# Reshaping a minibinder for a PTS system fructose IIA component

The surface this binder covers on its target, a PTS system fructose IIA component from Pseudomonadota, is a largely hydrophobic patch of helices bordered by loops carrying charged residues. The binder, 88 residues long, lays two helices across it. All structures and outcomes here are computed rather than measured, so read every effect on binding as a prediction.

Target sequence: MEKLPKGIILAAHKPIASAMLKAATQIMGPIDHCAAADIDSDAKESDQFEHLKKVWDSVQTEEMIILLDIEGATPCNVLKKYTSGKRCMLVSPLSFPLFFKMLTYRSLSFEELRAKAQEIRPVICIPGECTSENH

Starting binder: SLEEEEREALEAADRAIFKELDKELDKIASKAKKLKEKAEEAGDEEGVEKVLEIAAEKEQAVTGIYTIIYKLARKPIIEFFEELEKAQ

This is the structural model for those sequences.
């Protein structure tokens, strides 16, 4: 029997993750083992965890790729805490290019997926701010 | 309660942002779906990949704008209710 692919959770400030998943589904058709977690920063931590548990369980996979909006924000902190000890990879920042790449490659190992996610890194420097010595 | 009123105001702002973001993403996704299907019918695998790449970039740009708007819309709501709580 073929191994199940890794699940994917899009996590962002409410209501962004749901909107992104809806748009991707409209393009690609139904996406198996994928869900959106719209994090309510104003909710109690216990309610946030209950929401995350429902979303996590709905994906029905053993391994998870979690795509987070900006690191250091409340959704990222809540997810780091919830996912402690779980079989998952957290990648930030969430974007459509990152999401589509993870969908393409989610059967790969976590180490291979880390390399794929790093391909999406934004350009950090502009002419005149980057040295010719490749910093 | 003031806490319940703040929650309702924030949820209303969330719904308004979702409605507008969803509308803009729908325009991009609908066009991308048609182009993807056309490329698939032609057996153009590189064309499918290009359509998805362009759609992802367009959808990301729109989502980035609305993420900024979302944060700007919530700040005055939160500040308003903080001032009301101080007045209690």
């Amino acid at each position: 029997m073929e191994k199940l692919p890794k699940g994917i959770i899009l996590a962002a400030h409410k209501p962004i993750a749901s909107a992104m998943l809806k748009a991707a589904t409209q393009i690609m058709g139904p996406i198996d083992h994928c869900a959106a977690a719209d994090i309510d920063s104003d909710a109690k931590e216990s309610d946030q965890f209950e929401h995350l548990k429902k979303v996590w369980d709905s994906v029905q996979t053993e391994e998870m790729i979690i795509l987070l909006d900006i690191e250091g924000a409340t959704p990222c902190n809540v997810l780091k805490k919830y996912t402690s000890g779980k079989r998952c990879m957290l990648v930030s920042p969430l974007s459509f290019p990152l999401f589509f790449k993870m969908l393409t490659y989610r059967s790969l190992s976590f180490e291979e997926l880390r390399a794929k996610a790093q391909e999406i890194r934004p350009v950090i420097c502009i002419p005149g701010e980057c040295t010719s010595e490749n910093h | 309660s003031l806490e319940e009123e703040e929650r309702e105001a924030l949820e209303a702002a969330d719904r308004a942002i979702f409605k507008e973001l969803d509308k803009e993403l729908d325009k991009i996704a609908s066009k991308a779906k048609k182009l993807k299907e056309k490329a698939e019918e032609a057996g153009d695998e590189e064309g499918v990949e290009k359509v998805l790449e362009i759609a992802a970039e367009k959808e990301q740009a729109v989502t980035g704008i609305y993420t900024i708007i979302y944060k700007l819309a919530r700040k005055p709501i939160i500040e308003f209710f903080e001032e009301l709580e101080k007045a209690q």

The binder's first helix runs over target P15, A19, K22, A23, Q26 and I27. Its second covers target F96, P97 and F100 and reaches the loops holding K14 and D42. Each trial makes one or more replacements in the parent sequence, meaning the best design so far, and is compared with it.

## D to E at position 22 and A to Y at position 56

What happens to binding with D to E at position 22 and A to Y at position 56? It likely falls sharply. In the parent sequence, binder D22 forms a salt bridge with target K22, while A56 nestles against target F96, P97 and F100. The variant cannot be placed confidently on the target. Tyrosine may be too bulky for the alanine's space, but the two replacements cannot be judged separately.

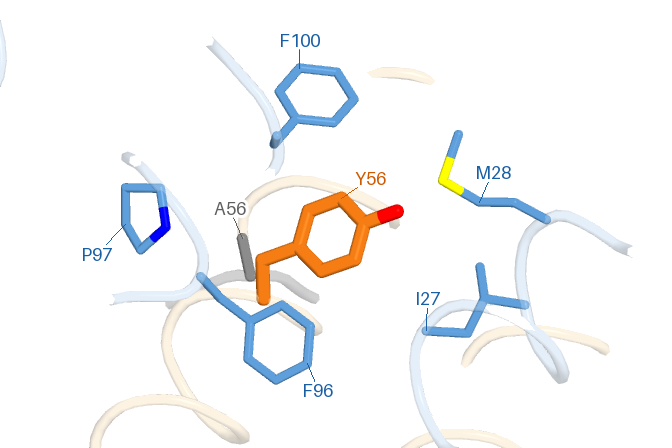
A to Y at position 56, with the old side chain in gray, the new one in orange and target residues, including F96, P97 and F100, in blue. Only one of the repeated predictions is pictured each time, with dashes for its possible hydrogen bonds; the text follows the consensus of the predictions, so the two can differ.

## F to M at position 18

Does F to M at position 18 reduce how well the binder holds on? Yes, the predicted hold is reduced. Binder F18, on the first helix, rests against target P15 and A19. Flexible methionine may cover them less well than a flat ring does, though there is no reliable model of the variant complex to confirm this.

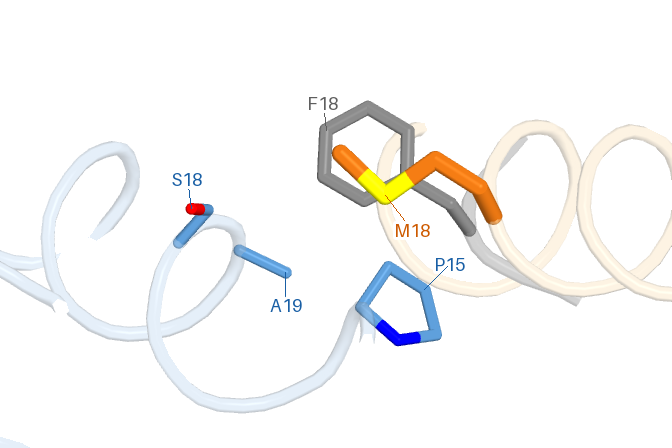
F to M at position 18, beside target P15, S18 and A19.

## Q to A at position 60

Which binds more strongly, Q to A at position 60 or the parent sequence? The parent sequence is predicted to, by a wide margin. On the second helix, Q60 lies against target S95, F96 and P97 and hydrogen bonds to the F96 backbone. Alanine has neither the reach nor the amide for this, which may be why the variant finds no convincing position.

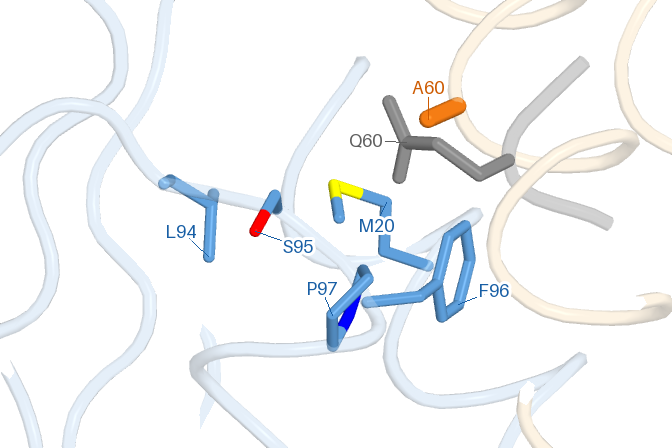
Q to A at position 60, with target S95, F96 and P97.

## K to A at position 71

Is K to A at position 71 a good or bad idea for binding? A bad one, as predicted binding drops. Binder K71, on the second helix, has no consistent partner on the target in the parent sequence, yet with alanine the whole binding arrangement becomes uncertain. The contacts do not explain this result.

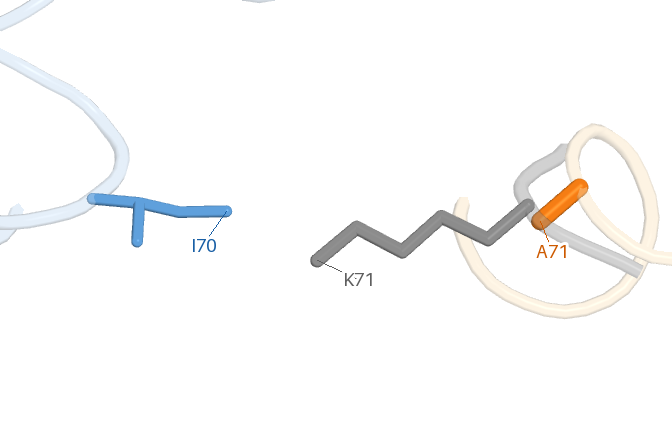
K to A at position 71, near target I70.

## Q to L at position 60

What happens to binding with Q to L at position 60? It likely goes down a long way. Leucine keeps much of glutamine's bulk, but its side chain cannot hydrogen bond to the backbone of target F96, and no dependable complex emerges. With alanine also faring badly, the polar amide seems to matter beyond simply filling space.

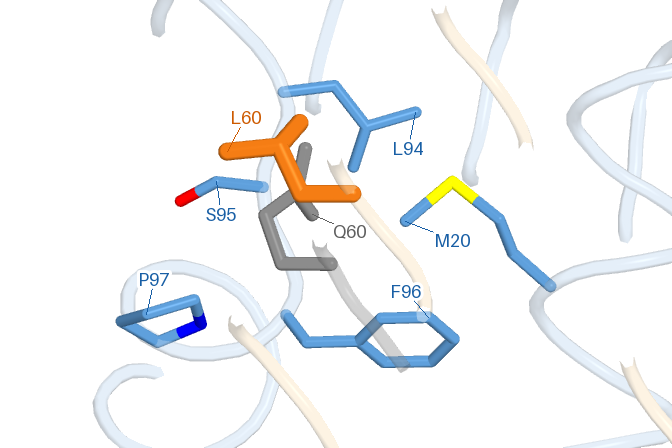
Q to L at position 60, among target M20, S95, F96 and P97.

## K to L at position 36 and L to I at position 52

Do K to L at position 36 and L to I at position 52 loosen the binder's hold? Yes, the hold is expected to weaken. Both original residues sit at the interface's fringe: binder K36 grazes target I27, and binder L52 brushes target I27 and F100. One replacement removes a charge and the other adds a beta-branched residue, less suited to a helix. Either could contribute, and the variant's placement is too uncertain to tell.

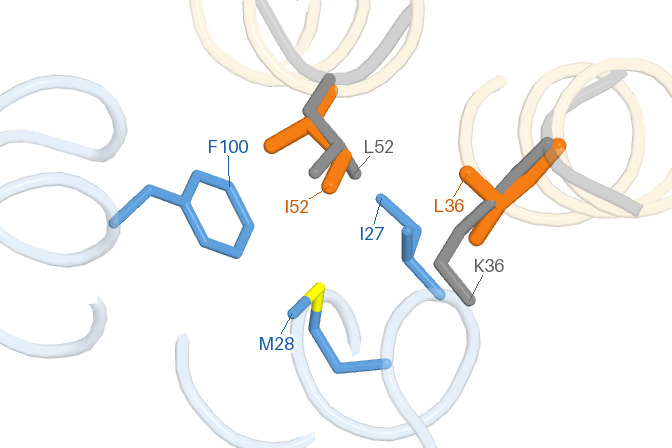
K to L at position 36 and L to I at position 52, near target I27, M28 and F100.

## A to S at position 55

How does A to S at position 55 rank against the parent sequence? The parent sequence is predicted to bind far more strongly. Binder A55 only skims target I27, and the serine version has no well-defined fit. So light a contact hardly explains the loss, although a hydroxyl might sit poorly in nonpolar surroundings or weaken the second helix.

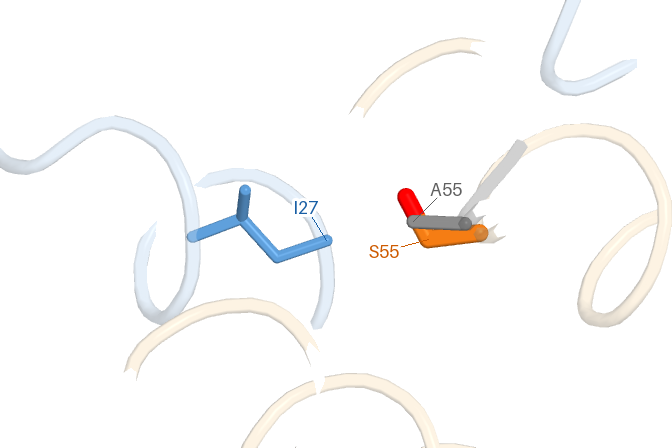
A to S at position 55, next to target I27.

## E to D at position 59

Good idea or bad idea: E to D at position 59? Bad idea; computed binding drops steeply. Binder E59 leans on target F96 from the second helix. Aspartate keeps the charge but has one less methylene, so it may offer the ring too little nonpolar surface. Where this variant would sit remains unresolved.

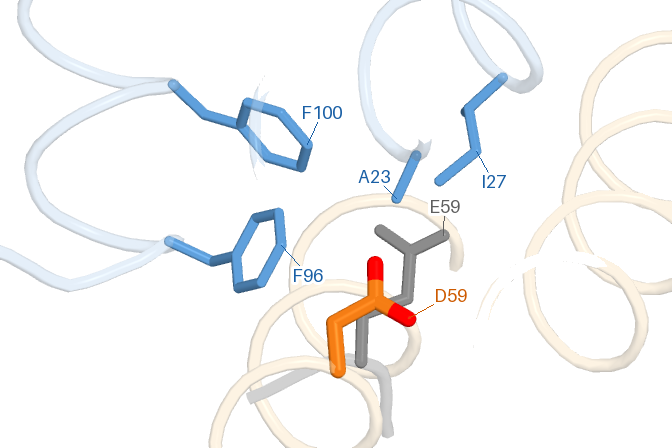
E to D at position 59, with target I27, F96 and F100.

## K to R at position 36

What does K to R at position 36 do to binding? It likely lowers it. Binder K36, on the first helix, makes only glancing contact with target I27. Arginine preserves the positive charge in a broader group, yet the variant lacks a trustworthy bound structure. The contacts leave the cause open, and the starting binder remains the parent sequence.

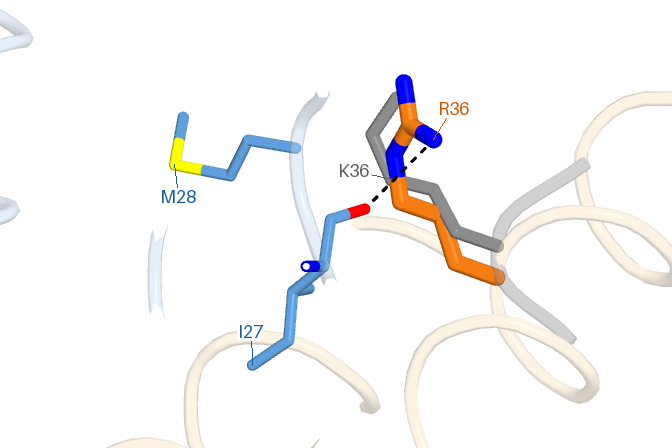
K to R at position 36, beside target I27 and M28.

## D to M at position 22

Does D to M at position 22 weaken the hold on the target? No, the predicted hold becomes firmer. The salt bridge to target K22 goes, but methionine still lies along that lysine and also reaches target A19. This extra nonpolar contact may outweigh the losses, which include binder D26's hydrogen bond to target Q26 and binder A29's contact with target A23. The replacement is carried forward.

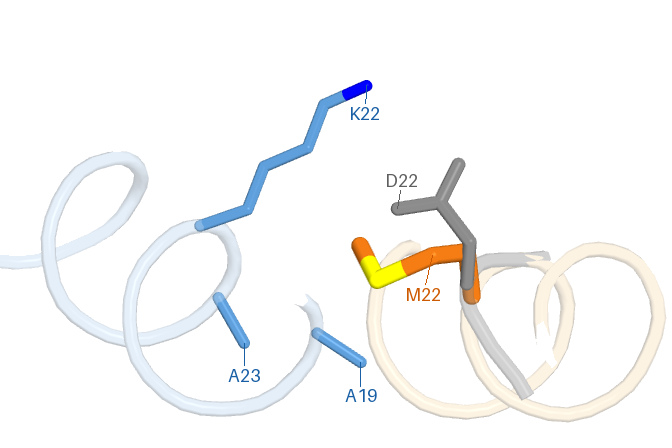
D to M at position 22, with target A19, K22 and A23.

## E to L at position 59

Which binds more strongly, E to L at position 59 or the new parent sequence? The variant is predicted to be stronger. Glutamate touches target F96, whereas leucine meets both F96 and F100, and an uncharged, hydrophobic side chain plausibly suits these rings better. Elsewhere, binder D14 comes into contact with target K14. L59 joins M22 in the parent sequence.

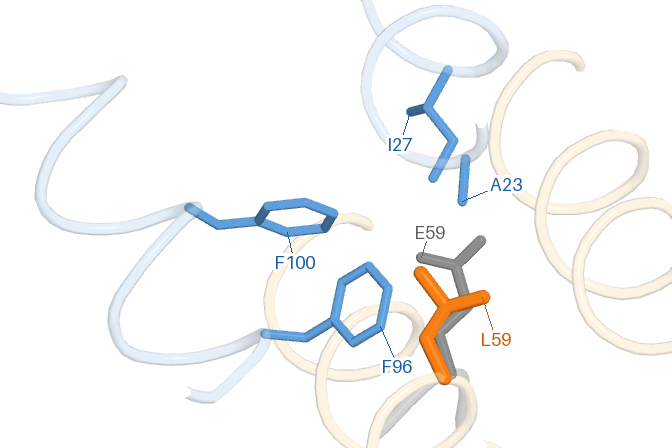
E to L at position 59, facing target F96 and F100.

## F to E at position 18 and L to M at position 59

Is pairing F to E at position 18 with L to M at position 59 a good or bad idea? Neither, really, as predicted binding holds steady. Binder F18 now spans target P15, S18, A19 and K22, of which glutamate keeps only P15. Methionine retains target F96 and F100 and adds I27.

Binder L25 also gains contact with target F96, while binder D14 and L21 lose contacts and Y70 loses its hydrogen bond to target K14. Gains and losses may cancel, and neither replacement is kept.

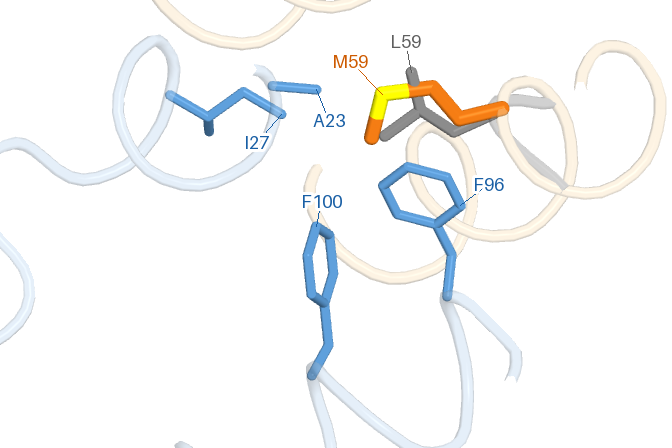
L to M at position 59, with target I27, F96 and F100.

## L to K at position 10

What happens to binding with L to K at position 10? It likely stays put. Either side chain on this part of the first helix only brushes target D42. The binder does shift, bringing its T63 against target F96 and its I77 against target A12 and I39, while its D14 contact and Y70 hydrogen bond with target K14 disappear. With no net benefit, the parent sequence stands.

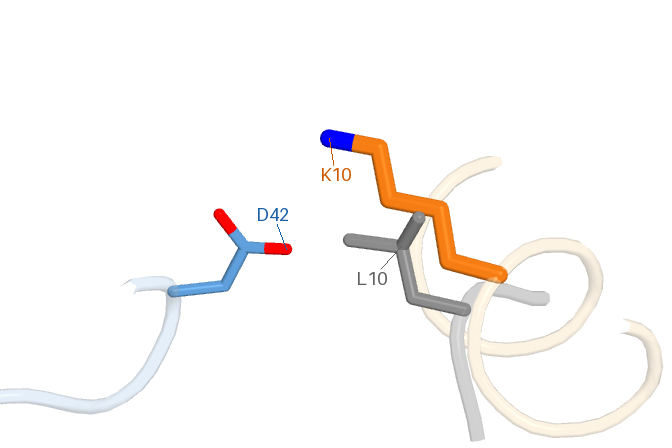
L to K at position 10, near target D42.

## F to R at position 18 and M to D at position 22

Do F to R at position 18 and M to D at position 22 reduce the binder's hold? No, the modeled hold tightens. Arginine keeps phenylalanine's contacts with target P15, S18 and A19, gives up K22 and adds a hydrogen bond to S18. Aspartate trades methionine's contacts with target A19 and K22 for the original K22 salt bridge. Binder D14 no longer rests against target K14.

Arginine's long stem and polar tip may suit this mixed surface, but neither replacement can be credited alone. Both enter the parent sequence.

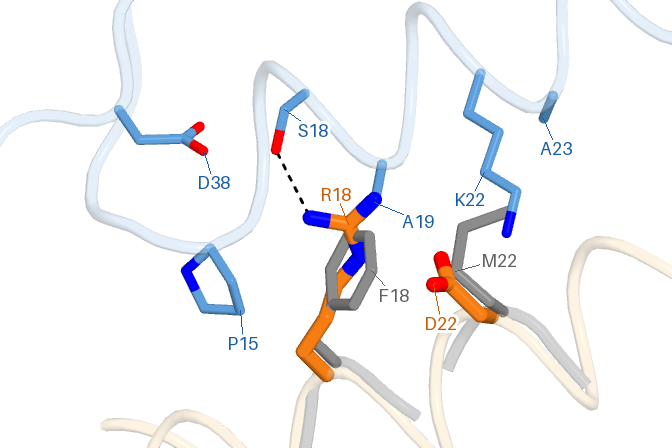
F to R at position 18 and M to D at position 22, along target P15, S18, A19 and K22.

## T to V at position 63

Which is the stronger binder, T to V at position 63 or the parent sequence? Neither; they are predicted to be about equivalent. Threonine on the second helix touches target F96. Valine, similar in shape with a methyl in place of the hydroxyl, keeps that contact and adds target M20. The addition brings no clear advantage, so binder T63 stays.

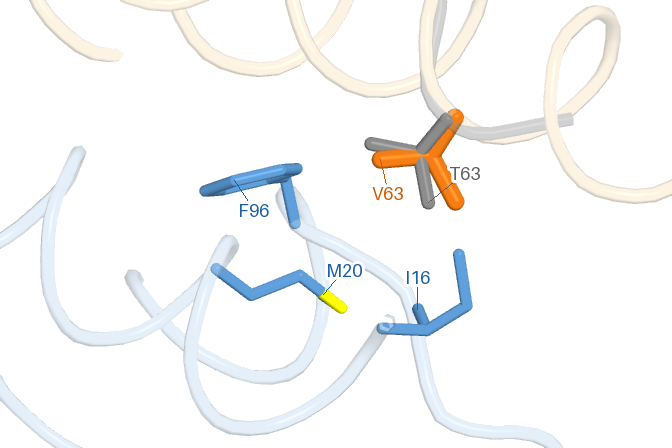
T to V at position 63, among target I16, M20 and F96.

## R to K at position 18 and Y to L at position 70

How about R to K at position 18 with Y to L at position 70: good or bad for binding? Neither, since computed binding is about the same. Lysine keeps target P15 but loses arginine's contacts with S18 and A19, including the hydrogen bond. Binder Y70 lies against target K14 and P15 and bonds to the K14 backbone, whereas leucine merely grazes that loop. A salt bridge from binder D14 to target K14 also goes. The contacts do not explain why these losses cost so little, and the pair is not adopted.

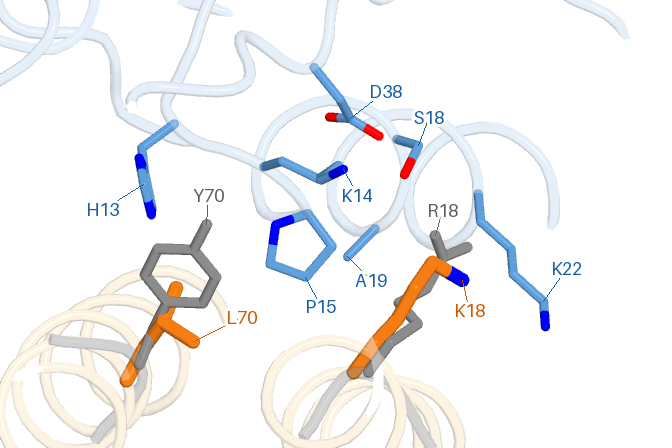
R to K at position 18 and Y to L at position 70, around target K14, P15, S18 and A19.

## A to E at position 16

Where does binding go with A to E at position 16? It likely stays where it is. Neither alanine nor glutamate makes lasting contact with the target from this spot on the first helix, so the new charge probably sits in solvent. The parent sequence is unchanged.

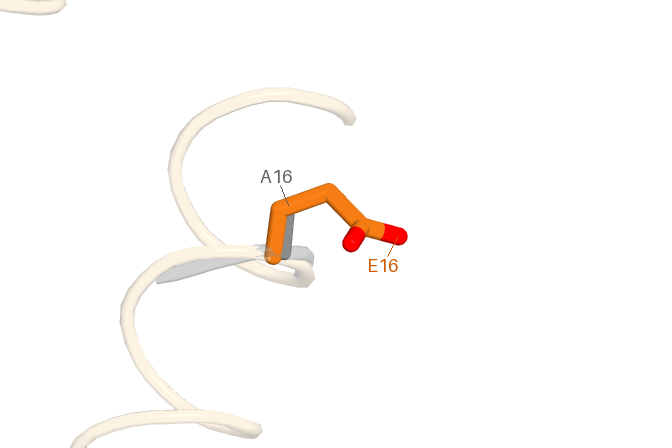
A to E at position 16, with no target residue close enough to show.

## L to M at position 59

Does L to M at position 59, on its own, weaken the hold? No, the predicted hold is essentially unaffected. Methionine covers target F96 and F100 as leucine does, and extends to target I27. Binder D14 and L25 also pick up contacts with target K14 and F96, respectively. Either hydrophobic side chain seems to serve, and leucine is retained.

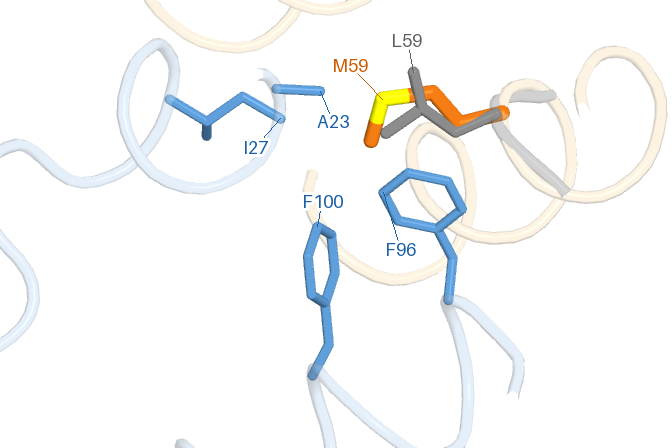
L to M at position 59, beside target A23, I27, F96 and F100.

## The resulting design

The best design overall is: SLEEEEREALEAADRAIRKELDKELDKIASKAKKLKEKAEEAGDEEGVEKVLEIAAEKLQAVTGIYTIIYKLARKPIIEFFEELEKAQ

It differs from the start by F to R at position 18 and E to L at position 59, with position 22 back at aspartate. It is predicted to bind far better than the starting binder, and its interface is modeled with confidence.

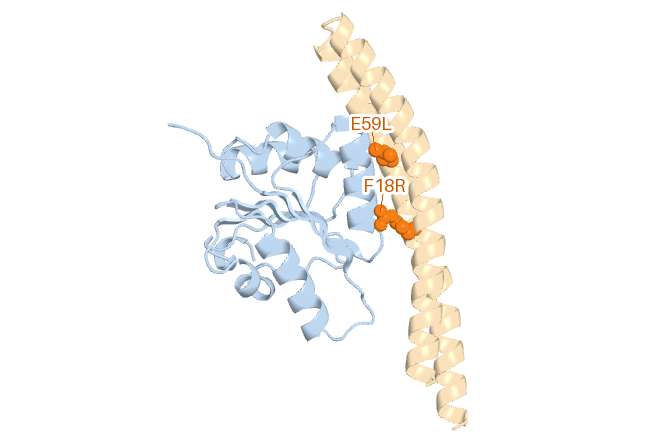
The whole final complex, with the target in pale blue, the binder in pale orange and the side chains that differ from the start as orange spheres.

## What this target wants from a binder

The predictions favor a hydrophobic side chain at binder position 59, against target F96 and F100: leucine beats glutamate, methionine matches leucine, and aspartate does far worse than glutamate. Next door they favor Q60, whose amide bonds to the target backbone. Small alanines at binder positions 55 and 56 look safest, though the evidence for 56 comes from a paired trial.

On the first helix, the favored combination is R18, hydrogen bonded to target S18, with D22 paired to target K22. Binder L21, L25, A29 and A32 supply nonpolar contacts along target A19, A23 and I27, although no trial varies them. Around the rim, binder D14 forms a salt bridge with target K14, binder K71 with target E71, and binder R74 with target D40 and D42.

Binder positions 10, 16 and 63 tolerate the replacements tried, as does 70 within a pair. The predictions argue against alanine or leucine at 60, an acid at 59, serine at 55, methionine at 18 and probably a bulky ring at 56. They also favor leaving binder K36 and K71 alone, since even residues with little apparent contact can be costly to replace.